# Mutants of a 63-residue minibinder against a cytidylate kinase-like protein

The target was a cytidylate kinase-like family protein from Bacillota.

Target sequence: MKLVITMSRRYGTGASIIAQQLSERIGIPVYDKVNVEQELYKNIYESEVEVIRELAEKPCIILGRCASEILKDRKNVFNIYVCADKEDRIKRIMEKDSITYEEAKEKVERTDEERALYYHEHTGKAWGDVNNYHMILNTSDLGVENCADILMRYFEKMEYI

Starting binder sequence: GQTLQELIVDTLRMTLEVAHGDKALIKKSVYTIWKVENDLSLTEEQRYQKLKAYFDELEAMGQ

Predicted structure:
């Protein structure tokens, strides 16, 4: 099975931890986006689309960007959106970056807004719309490890892995 | 010194300067950065050194 997983996520959900656990358990690489300025993104967008399409020719996990849309014409692609309660996301970023609550809140709000604008600008769709994804997971109630377990059990049941 | 993030930005800017619209070179640079940044077998210093070597190749192309 040539499983390709895309994972969009709100900032601070622990989605990268889920992706790492899946990567270790399935034996496939994770590709996280490179964070650069908006002006630079305009100049590399077409190349980024081509890179995502090329990486997705082999089993992998792709975090962020518009990977679900870029790959929507492909079979064997599973699109996930990860969310969590805002306070939990703020606390995670406080701990991760060793910053204050107010600094973390600002970063969470700005990053989510930037991701939503980027997604809409390139797809015409609303970021996080339930219809864009095969599965939506909230890590606040489920926990990061249980989210990884749920995904593994589903992929095993469907014989994707 | 230069951080890995600053080197990534500088590498993309150098690519755009040298490429003169060559989309294949831009794609190569984007691909290289994605592969290096996400290679978990490398330390951050190794990632920096690999990307710095690539930057130096680009810079040489522009001279």
């Amino acid at each position: 099975m040539k499983l390709v997983i895309t994972m969009s996520r709100r900032y601070g959900t622990g989605a990268s931890i889920i992706a790492q656990q899946l990567s270790e358990r399935i034996g496939i690489p994770v590709y996280d986006k490179v964070n650069v300025e908006q002006e630079l993104y305009k100049n590399i967008y077409e190349s980024e689309v081509e890179v995502i399409r090329e990486l997705a020719e082999k089993p992998c996990i792709i975090l962020g960007r518009c990977a679900s849309e870029i790959l929507k014409d492909r079979k064997n692609v599973f699109n996930i959106y990860v969310c969590a309660d805002k306070e939990d996301r703020i606390k995670r970023i406080m701990e991760k970056d060793s910053i204050t609550y107010e600094e973390a809140k600002e970063k969470v709000e700005r990053t989510d807004e930037e991701r939503a604008l980027y997604y809409h600008e390139h797809t015409g769709k609303a970021w996080g719309d339930v219809n864009n994804y095969h599965m939506i997971l909230n890590t606040s109630d489920l926990g990061v490890e249980n989210c990884a377990d749920i995904l593994m059990r589903y992929f095993e049941k469907m014989e994707y892995i | 010194g230069q951080t890995l993030q600053e080197l990534i930005v500088d590498t993309l800017r150098m690519t755009l300067e040298v490429a003169h619209g060559d989309k294949a070179l831009i794609k190569k640079s984007v691909y290289t950065i994605w592969k290096v940044e996400n290679d978990l077998s490398l330390t951050e210093e190794q990632r920096y050194q690999k990307l710095k070597a690539y930057f130096d190749e680009l810079e040489a192309m522009g001279q």

All structures and binding outcomes described here were computed, and none was measured.

## Y31M

The first mutant changed Y to M at position 31, in helix 2 of the starting binder, which served as the initial template. The tyrosine had rested against target V51 and L55. As far as predicted binding went, the mutation was beneficial, and this mutant became the template. Methionine kept both contacts and added target E54, while binder K35 lost its hydrogen bond to target Y31. A flexible nonpolar chain may have fitted this helical surface better than a rigid ring.

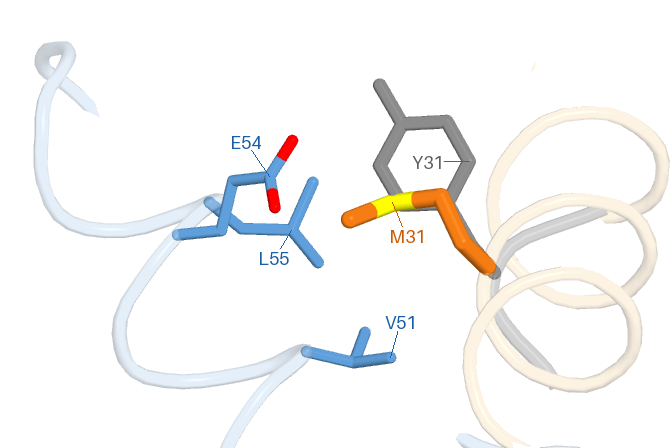
Binder Y31M beside target V51, E54 and L55, with the old side chain in gray, the new one in orange and target residues in blue. The close-ups each come from a single predicted structure, whose polar contacts are dashed; the description keeps to bonds found in a majority of the models.

## R13F

R was changed to F at position 13, in binder helix 1, where arginine formed a salt bridge with target E37 and lay against target L40. Here the mutation sharply lowered predicted binding, and the template was retained. The mutant could not be placed reliably on the target. Loss of the charge or the bulk of a ring beside an acidic residue could have been responsible.

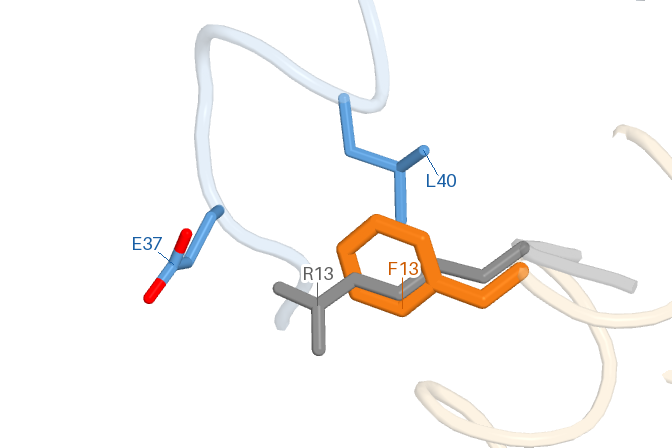
Binder R13F with target E37 and L40.

## L12F, M31G and N38E

This mutant combined L to F at position 12, M to G at position 31 and N to E at position 38. Binder L12 had touched target L40 and I44, and M31 had covered target V51, E54 and L55. Binder N38 had met target V30 and Y31 and hydrogen-bonded to the backbone of target D32. Predicted affinity was far lower than the template's, and the set was dropped. No dependable complex emerged. Glycine removes packing and can destabilize a helix, but its effect could not be separated from the others.

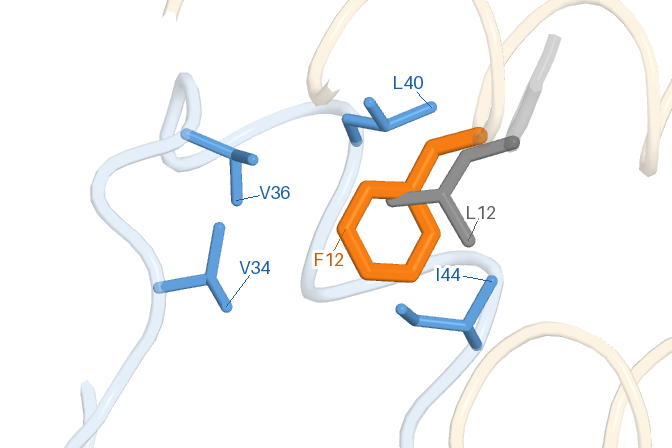
Binder L12F with target V34, V36, L40 and I44.

## T32V

T was changed to V at position 32, a site in binder helix 2 with no persistent target contact. After this mutation, the binder was expected to bind about as before, and threonine was kept. Valine also made no lasting contact, which probably explained the lack of effect.

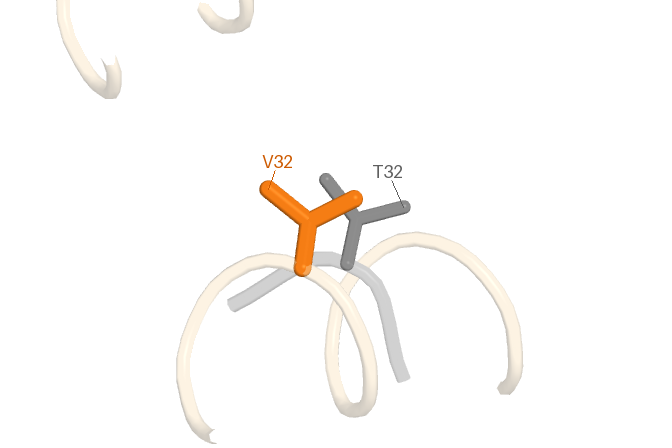
Binder T32V, with no target residue near enough to be drawn.

## R13Q

The mutation of R to Q at position 13 replaced the arginine that paired with target E37 and leaned on target L40. In this mutant, the modelled association was about as strong as in the template, which stayed in place. Glutamine only grazed target L40. The salt bridge therefore appeared dispensable, suggesting that phenylalanine had been penalized for its bulk or hydrophobicity more than for its lack of charge.

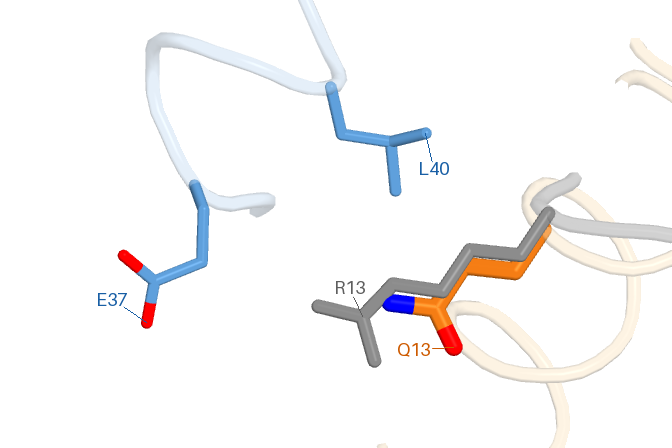
Binder R13Q with target E37 and L40.

## L12I

L was changed to I at position 12, where binder helix 1 met target L40 and I44. For predicted binding, the mutation was neutral, and it was not adopted. Isoleucine reached the same two residues, so this nonpolar patch seemed to accept either branching pattern.

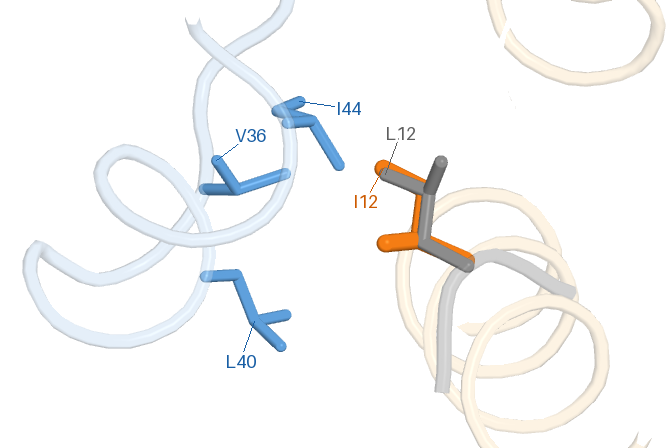
Binder L12I with target V36, L40 and I44.

## I8Y

I was changed to Y at position 8, in binder helix 1, where isoleucine sat against target V34. Here the mutation kept predicted binding steady, and the template was unchanged. Tyrosine still touched target V34, although binder W34 lost contact with target V51. The site apparently had room for a ring but gained little from one.

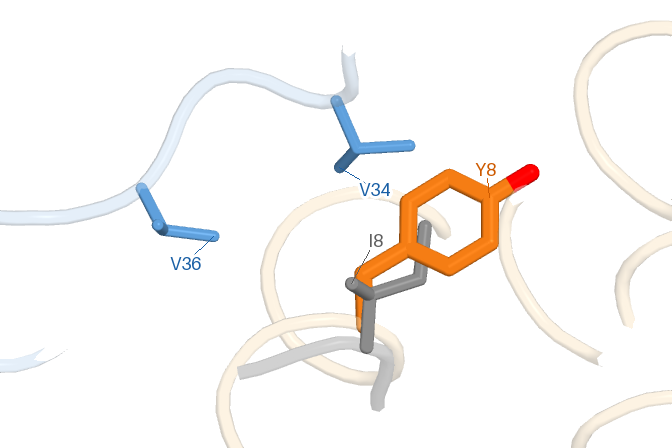
Binder I8Y with target V34 and V36.

## M31I

The mutation of M to I at position 31 replaced the side chain lying across target V51, E54 and L55. Computed affinity fell far below that of the template, so methionine was retained. No trustworthy binding geometry was obtained. Isoleucine branches next to the backbone, unlike methionine or tyrosine, and may have crowded the target helix or lacked the reach to cover it.

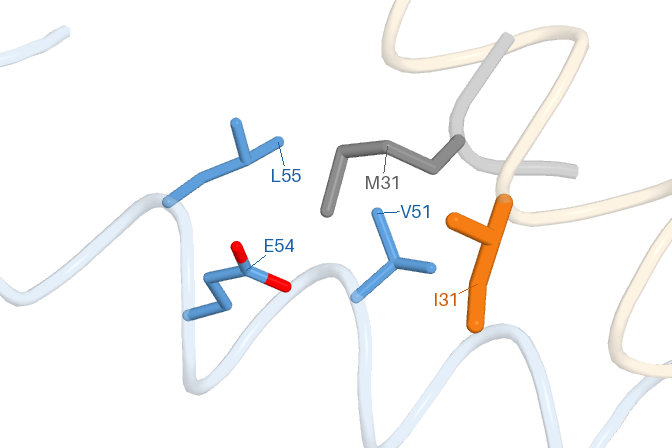
Binder M31I with target V51, E54 and L55.

## L16Y

L was changed to Y at position 16, in binder helix 1, where leucine contacted target N43. After this mutation, the binder was predicted to bind much more loosely, and leucine was kept. The mutant's placement on the target was uncertain. A long, rigid ring may not have fitted where the two helices met.

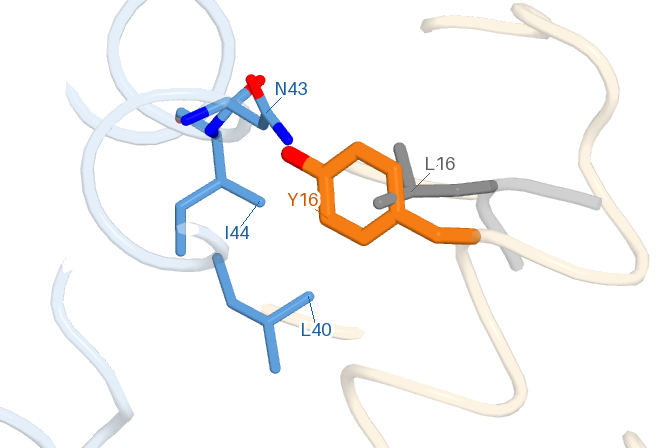
Binder L16Y with target L40, N43 and I44.

## K23I

K was changed to I at position 23, in binder helix 2, where lysine formed a salt bridge with target E46. In this mutant, the modelled association was far weaker than in the template, and the mutation was discarded. No well-defined complex was available to inspect. A branched, nonpolar side chain was plausibly a poor partner for the acidic surface around target E46 and E50.

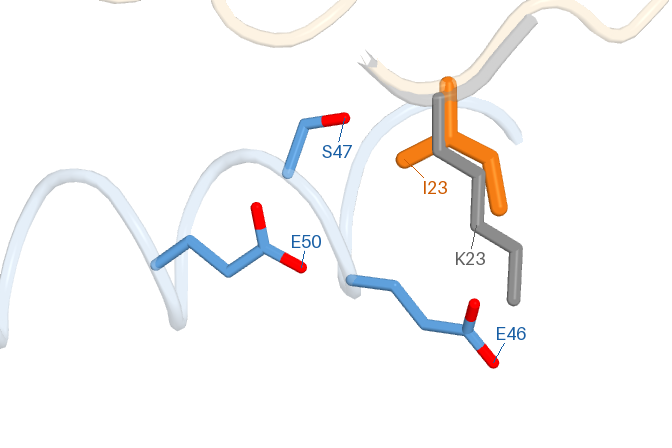
Binder K23I with target E46, S47 and E50.

## W34Y

W was changed to Y at position 34, in binder helix 2. Tryptophan had nestled among target Y31, K33, V51, I52 and L55. In terms of predicted binding, the mutation was highly beneficial, and the mutant became the template, now carrying M31 and Y34. Tyrosine gave up target I52, kept the other contacts, and added target V34 and E48, including a hydrogen bond to E48. The smaller ring probably preserved aromatic packing while its hydroxyl supplied a partner for a carboxylate bordering the nonpolar patch.

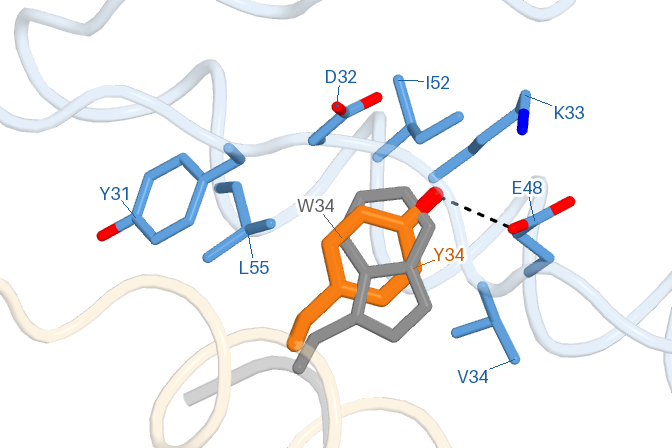
Binder W34Y with target Y31, D32, K33, V34, E48, I52 and L55.

## K23R

The mutation of K to R at position 23 replaced the lysine paired with target E46. Here predicted binding held steady, and lysine stayed in the template. Arginine formed a salt bridge with target E50 instead. Together with the isoleucine result, this suggested that a long, positive side chain mattered more than which glutamate it reached.

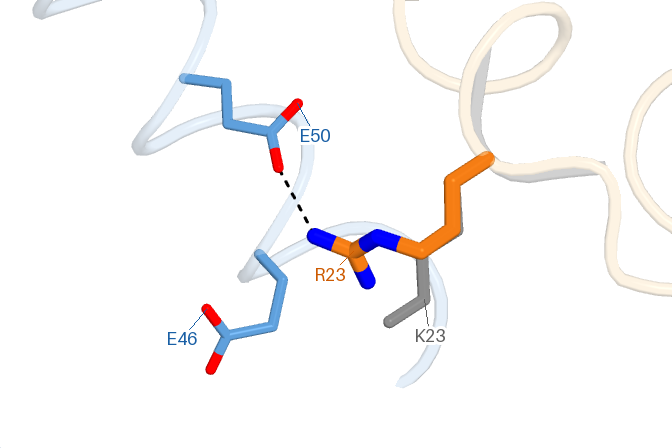
Binder K23R with target E46 and E50.

## L12W, M31Q and N38H

This mutant combined L to W at position 12, M to Q at position 31 and N to H at position 38. Leucine had contacted target L40 and I44, and methionine target V51, E54 and L55. Asparagine had lain along target V30, Y31 and D32, with a hydrogen bond to the D32 backbone. Predicted affinity was much lower than the template's, and none of the mutations was kept. The binder had no reliable bound position. Crowding by tryptophan, the polarity of glutamine or a disrupted backbone bond could each have contributed.

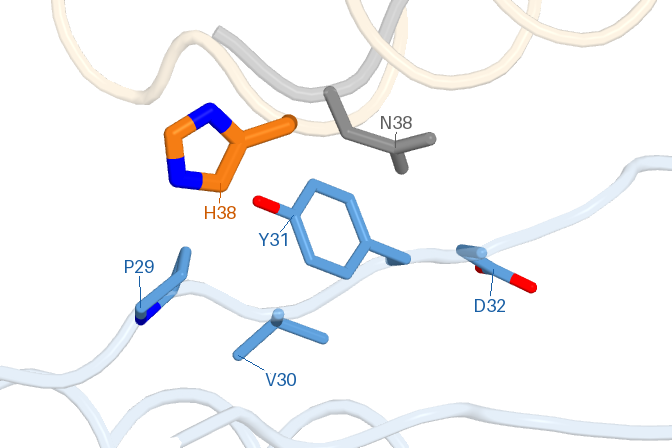
Binder N38H with target P29, V30, Y31 and D32.

## I8W, K27N and V30L

The mutations were I to W at position 8, K to N at position 27 and V to L at position 30. Isoleucine had brushed target V34 and V36. In binder helix 2, lysine had touched target E50 and formed a salt bridge with target E54, while valine sat among target I44, E48 and V51. After these mutations, the binder was expected to bind far more loosely, and the template was retained.

Tryptophan contacted target V34 and V36, asparagine hydrogen-bonded to target S47 and E50, and leucine added target S47. Binder L16 gained target I44, and binder K23 paired with target E50. However, the bridge to target E54 disappeared, binder L12 lost target I44, and binder Y34 lost target K33 and V34. The larger side chains may have shifted the binder, although no single cause was isolated.

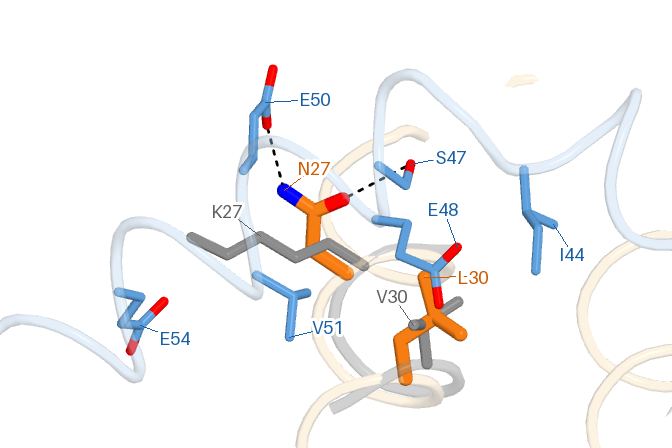
Binder V30L and K27N with target I44, S47, E48, E50, V51 and E54.

## V9K, K27H and V30A

This mutant carried V to K at position 9, K to H at position 27 and V to A at position 30. Binder V9, in helix 1, had skimmed target V36 and L40. Binder K27 had engaged target E50 and E54, and binder V30 target I44, E48 and V51. The modelled association was much weaker than in the template, and the set was rejected. Without a credible complex, the cause remained open. Mostly uncharged histidine could have forfeited the salt bridge, and alanine could have left a cavity.

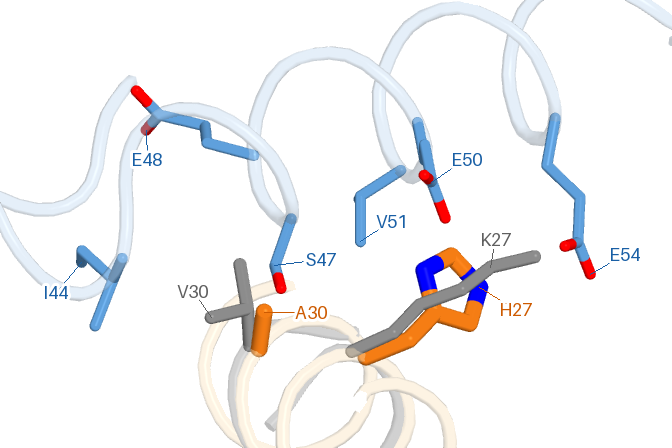
Binder K27H and V30A, laid onto the template's pose, with target I44, S47, E48, E50, V51 and E54.

## I8A, I33V and L40Q

The mutations were I to A at position 8, I to V at position 33 and L to Q at position 40. Binder I8 had lightly touched target V34 and V36, and I33, in helix 2, had rested on target V34. Binder L40, in a loop, had no stable target contact. As far as predicted binding went, the combination was beneficial, and all three mutations entered the template.

Both smaller residues contacted target V34, and glutamine hydrogen-bonded to target Q20. Binder L16 gained target L40 and I44, and binder K35 gained target L55. Binder L12, I26 and Y34 lost target I44, S47 and V34, respectively. The new polar contact or a resettling around smaller side chains may have helped, but their contributions were not separated.

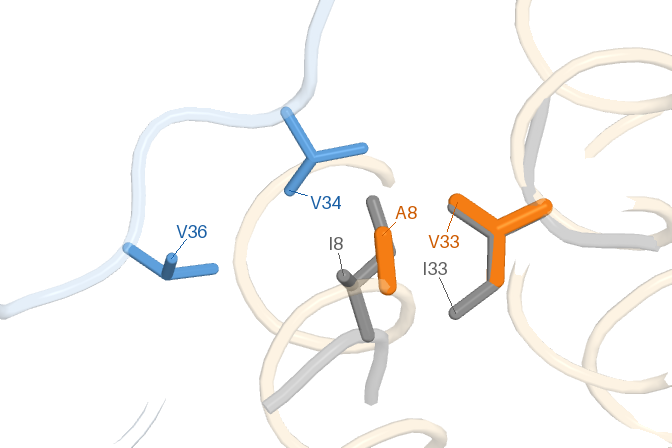
Binder I8A and I33V with target V34 and V36.

## L12F, K27R and E37D

This mutant combined L to F at position 12, K to R at position 27 and E to D at position 37. Leucine had contacted target L40, lysine had engaged target E50 and E54, and glutamate, in helix 2, had grazed target V34. Here the mutations left predicted binding about level and were not adopted. Phenylalanine spread over target V34, V36, L40 and I44, arginine formed salt bridges with both target glutamates, and aspartate remained marginal. Binder V33 lost target V34, so gains and losses may have cancelled. Phenylalanine at position 12 was evidently tolerable in this setting.

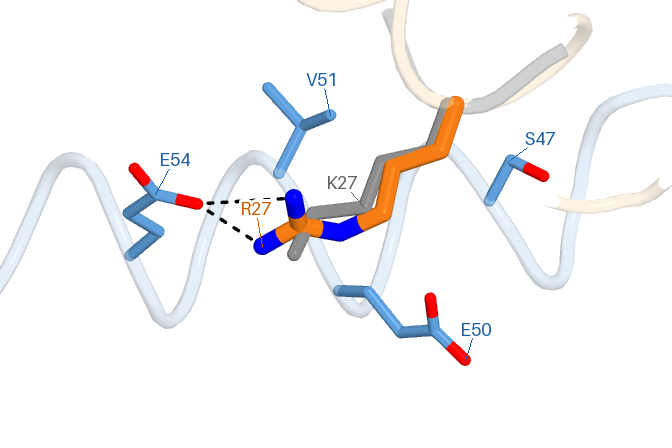
Binder K27R with target S47, E50, V51 and E54.

## N38Y

N was changed to Y at position 38, late in binder helix 2. Asparagine had touched target V30 and Y31 and hydrogen-bonded to the backbone of target D32. Predicted affinity was lower than the template's, and asparagine was kept. Tyrosine lay against target Y31 and D32 and bonded to the backbones of target D32 and K33, while binder V9 gained target V36. However, binder A8, L12 and Q40 lost target V34, L40 and Q20, respectively. Accommodating the ring probably disturbed the fit elsewhere.

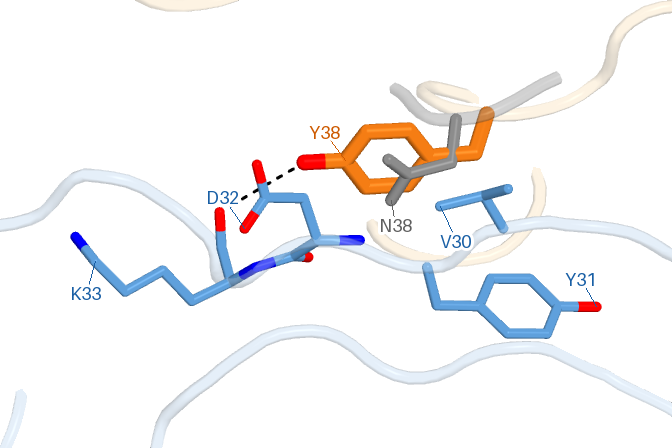
Binder N38Y with target V30, Y31, D32 and K33.

## L16M

L was changed to M at position 16, where leucine now contacted target L40, N43 and I44. After this mutation, the binder was expected to bind much as before, and the template stood. Methionine kept only target N43, and binder R13 lost its contact with target L40. These losses did not explain the unchanged outcome.

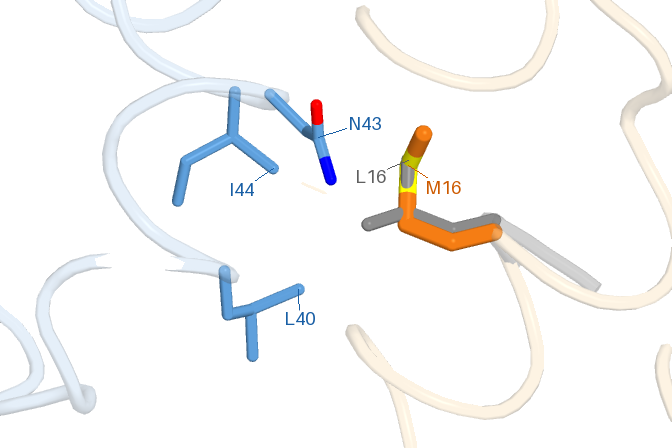
Binder L16M with target L40, N43 and I44.

## Final design and target preferences

The best design carried I8A, Y31M, I33V, W34Y and L40Q. Its interface was modelled with confidence, and its predicted binding was far better than that of the starting binder.

Final binder sequence: GQTLQELAVDTLRMTLEVAHGDKALIKKSVMTVYKVENDQSLTEEQRYQKLKAYFDELEAMGQ

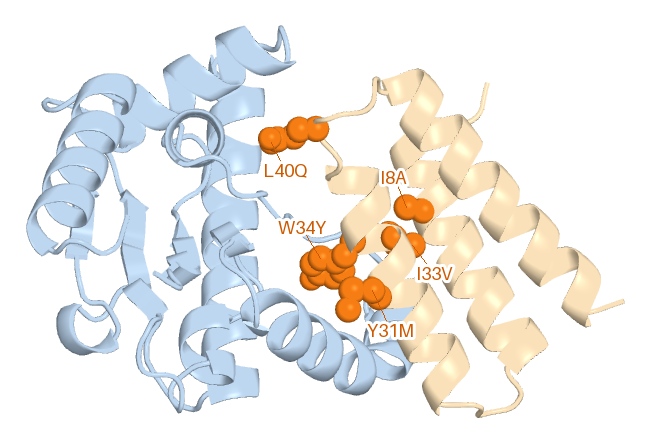
The final complex, with the target in pale blue, the binder in pale orange and side chains that differ from the start as orange spheres.

The predictions favored an interface centered on binder helix 2, with V30, a flexible M31 and an aromatic Y34 covering target I44, V51 and L55, and Y34 hydrogen-bonding to target E48. They favored lysine or arginine at binder positions 23 and 27, facing target E46, E50 and E54, and a compact N38 against the backbone of target D32. In helix 1, nonpolar residues suited position 12, leucine or methionine suited position 16, and arginine or glutamine suited position 13. Small residues at binder positions 8 and 33 and glutamine at 40 were supported only as a group.

The predictions disfavored phenylalanine at binder position 13, tyrosine at 16 or 38, and isoleucine at 23 or 31, as well as combinations that resized V30 while removing the charge at 27. Added local contacts did not by themselves improve predicted binding, so each side chain had to be judged by the fit of the whole interface.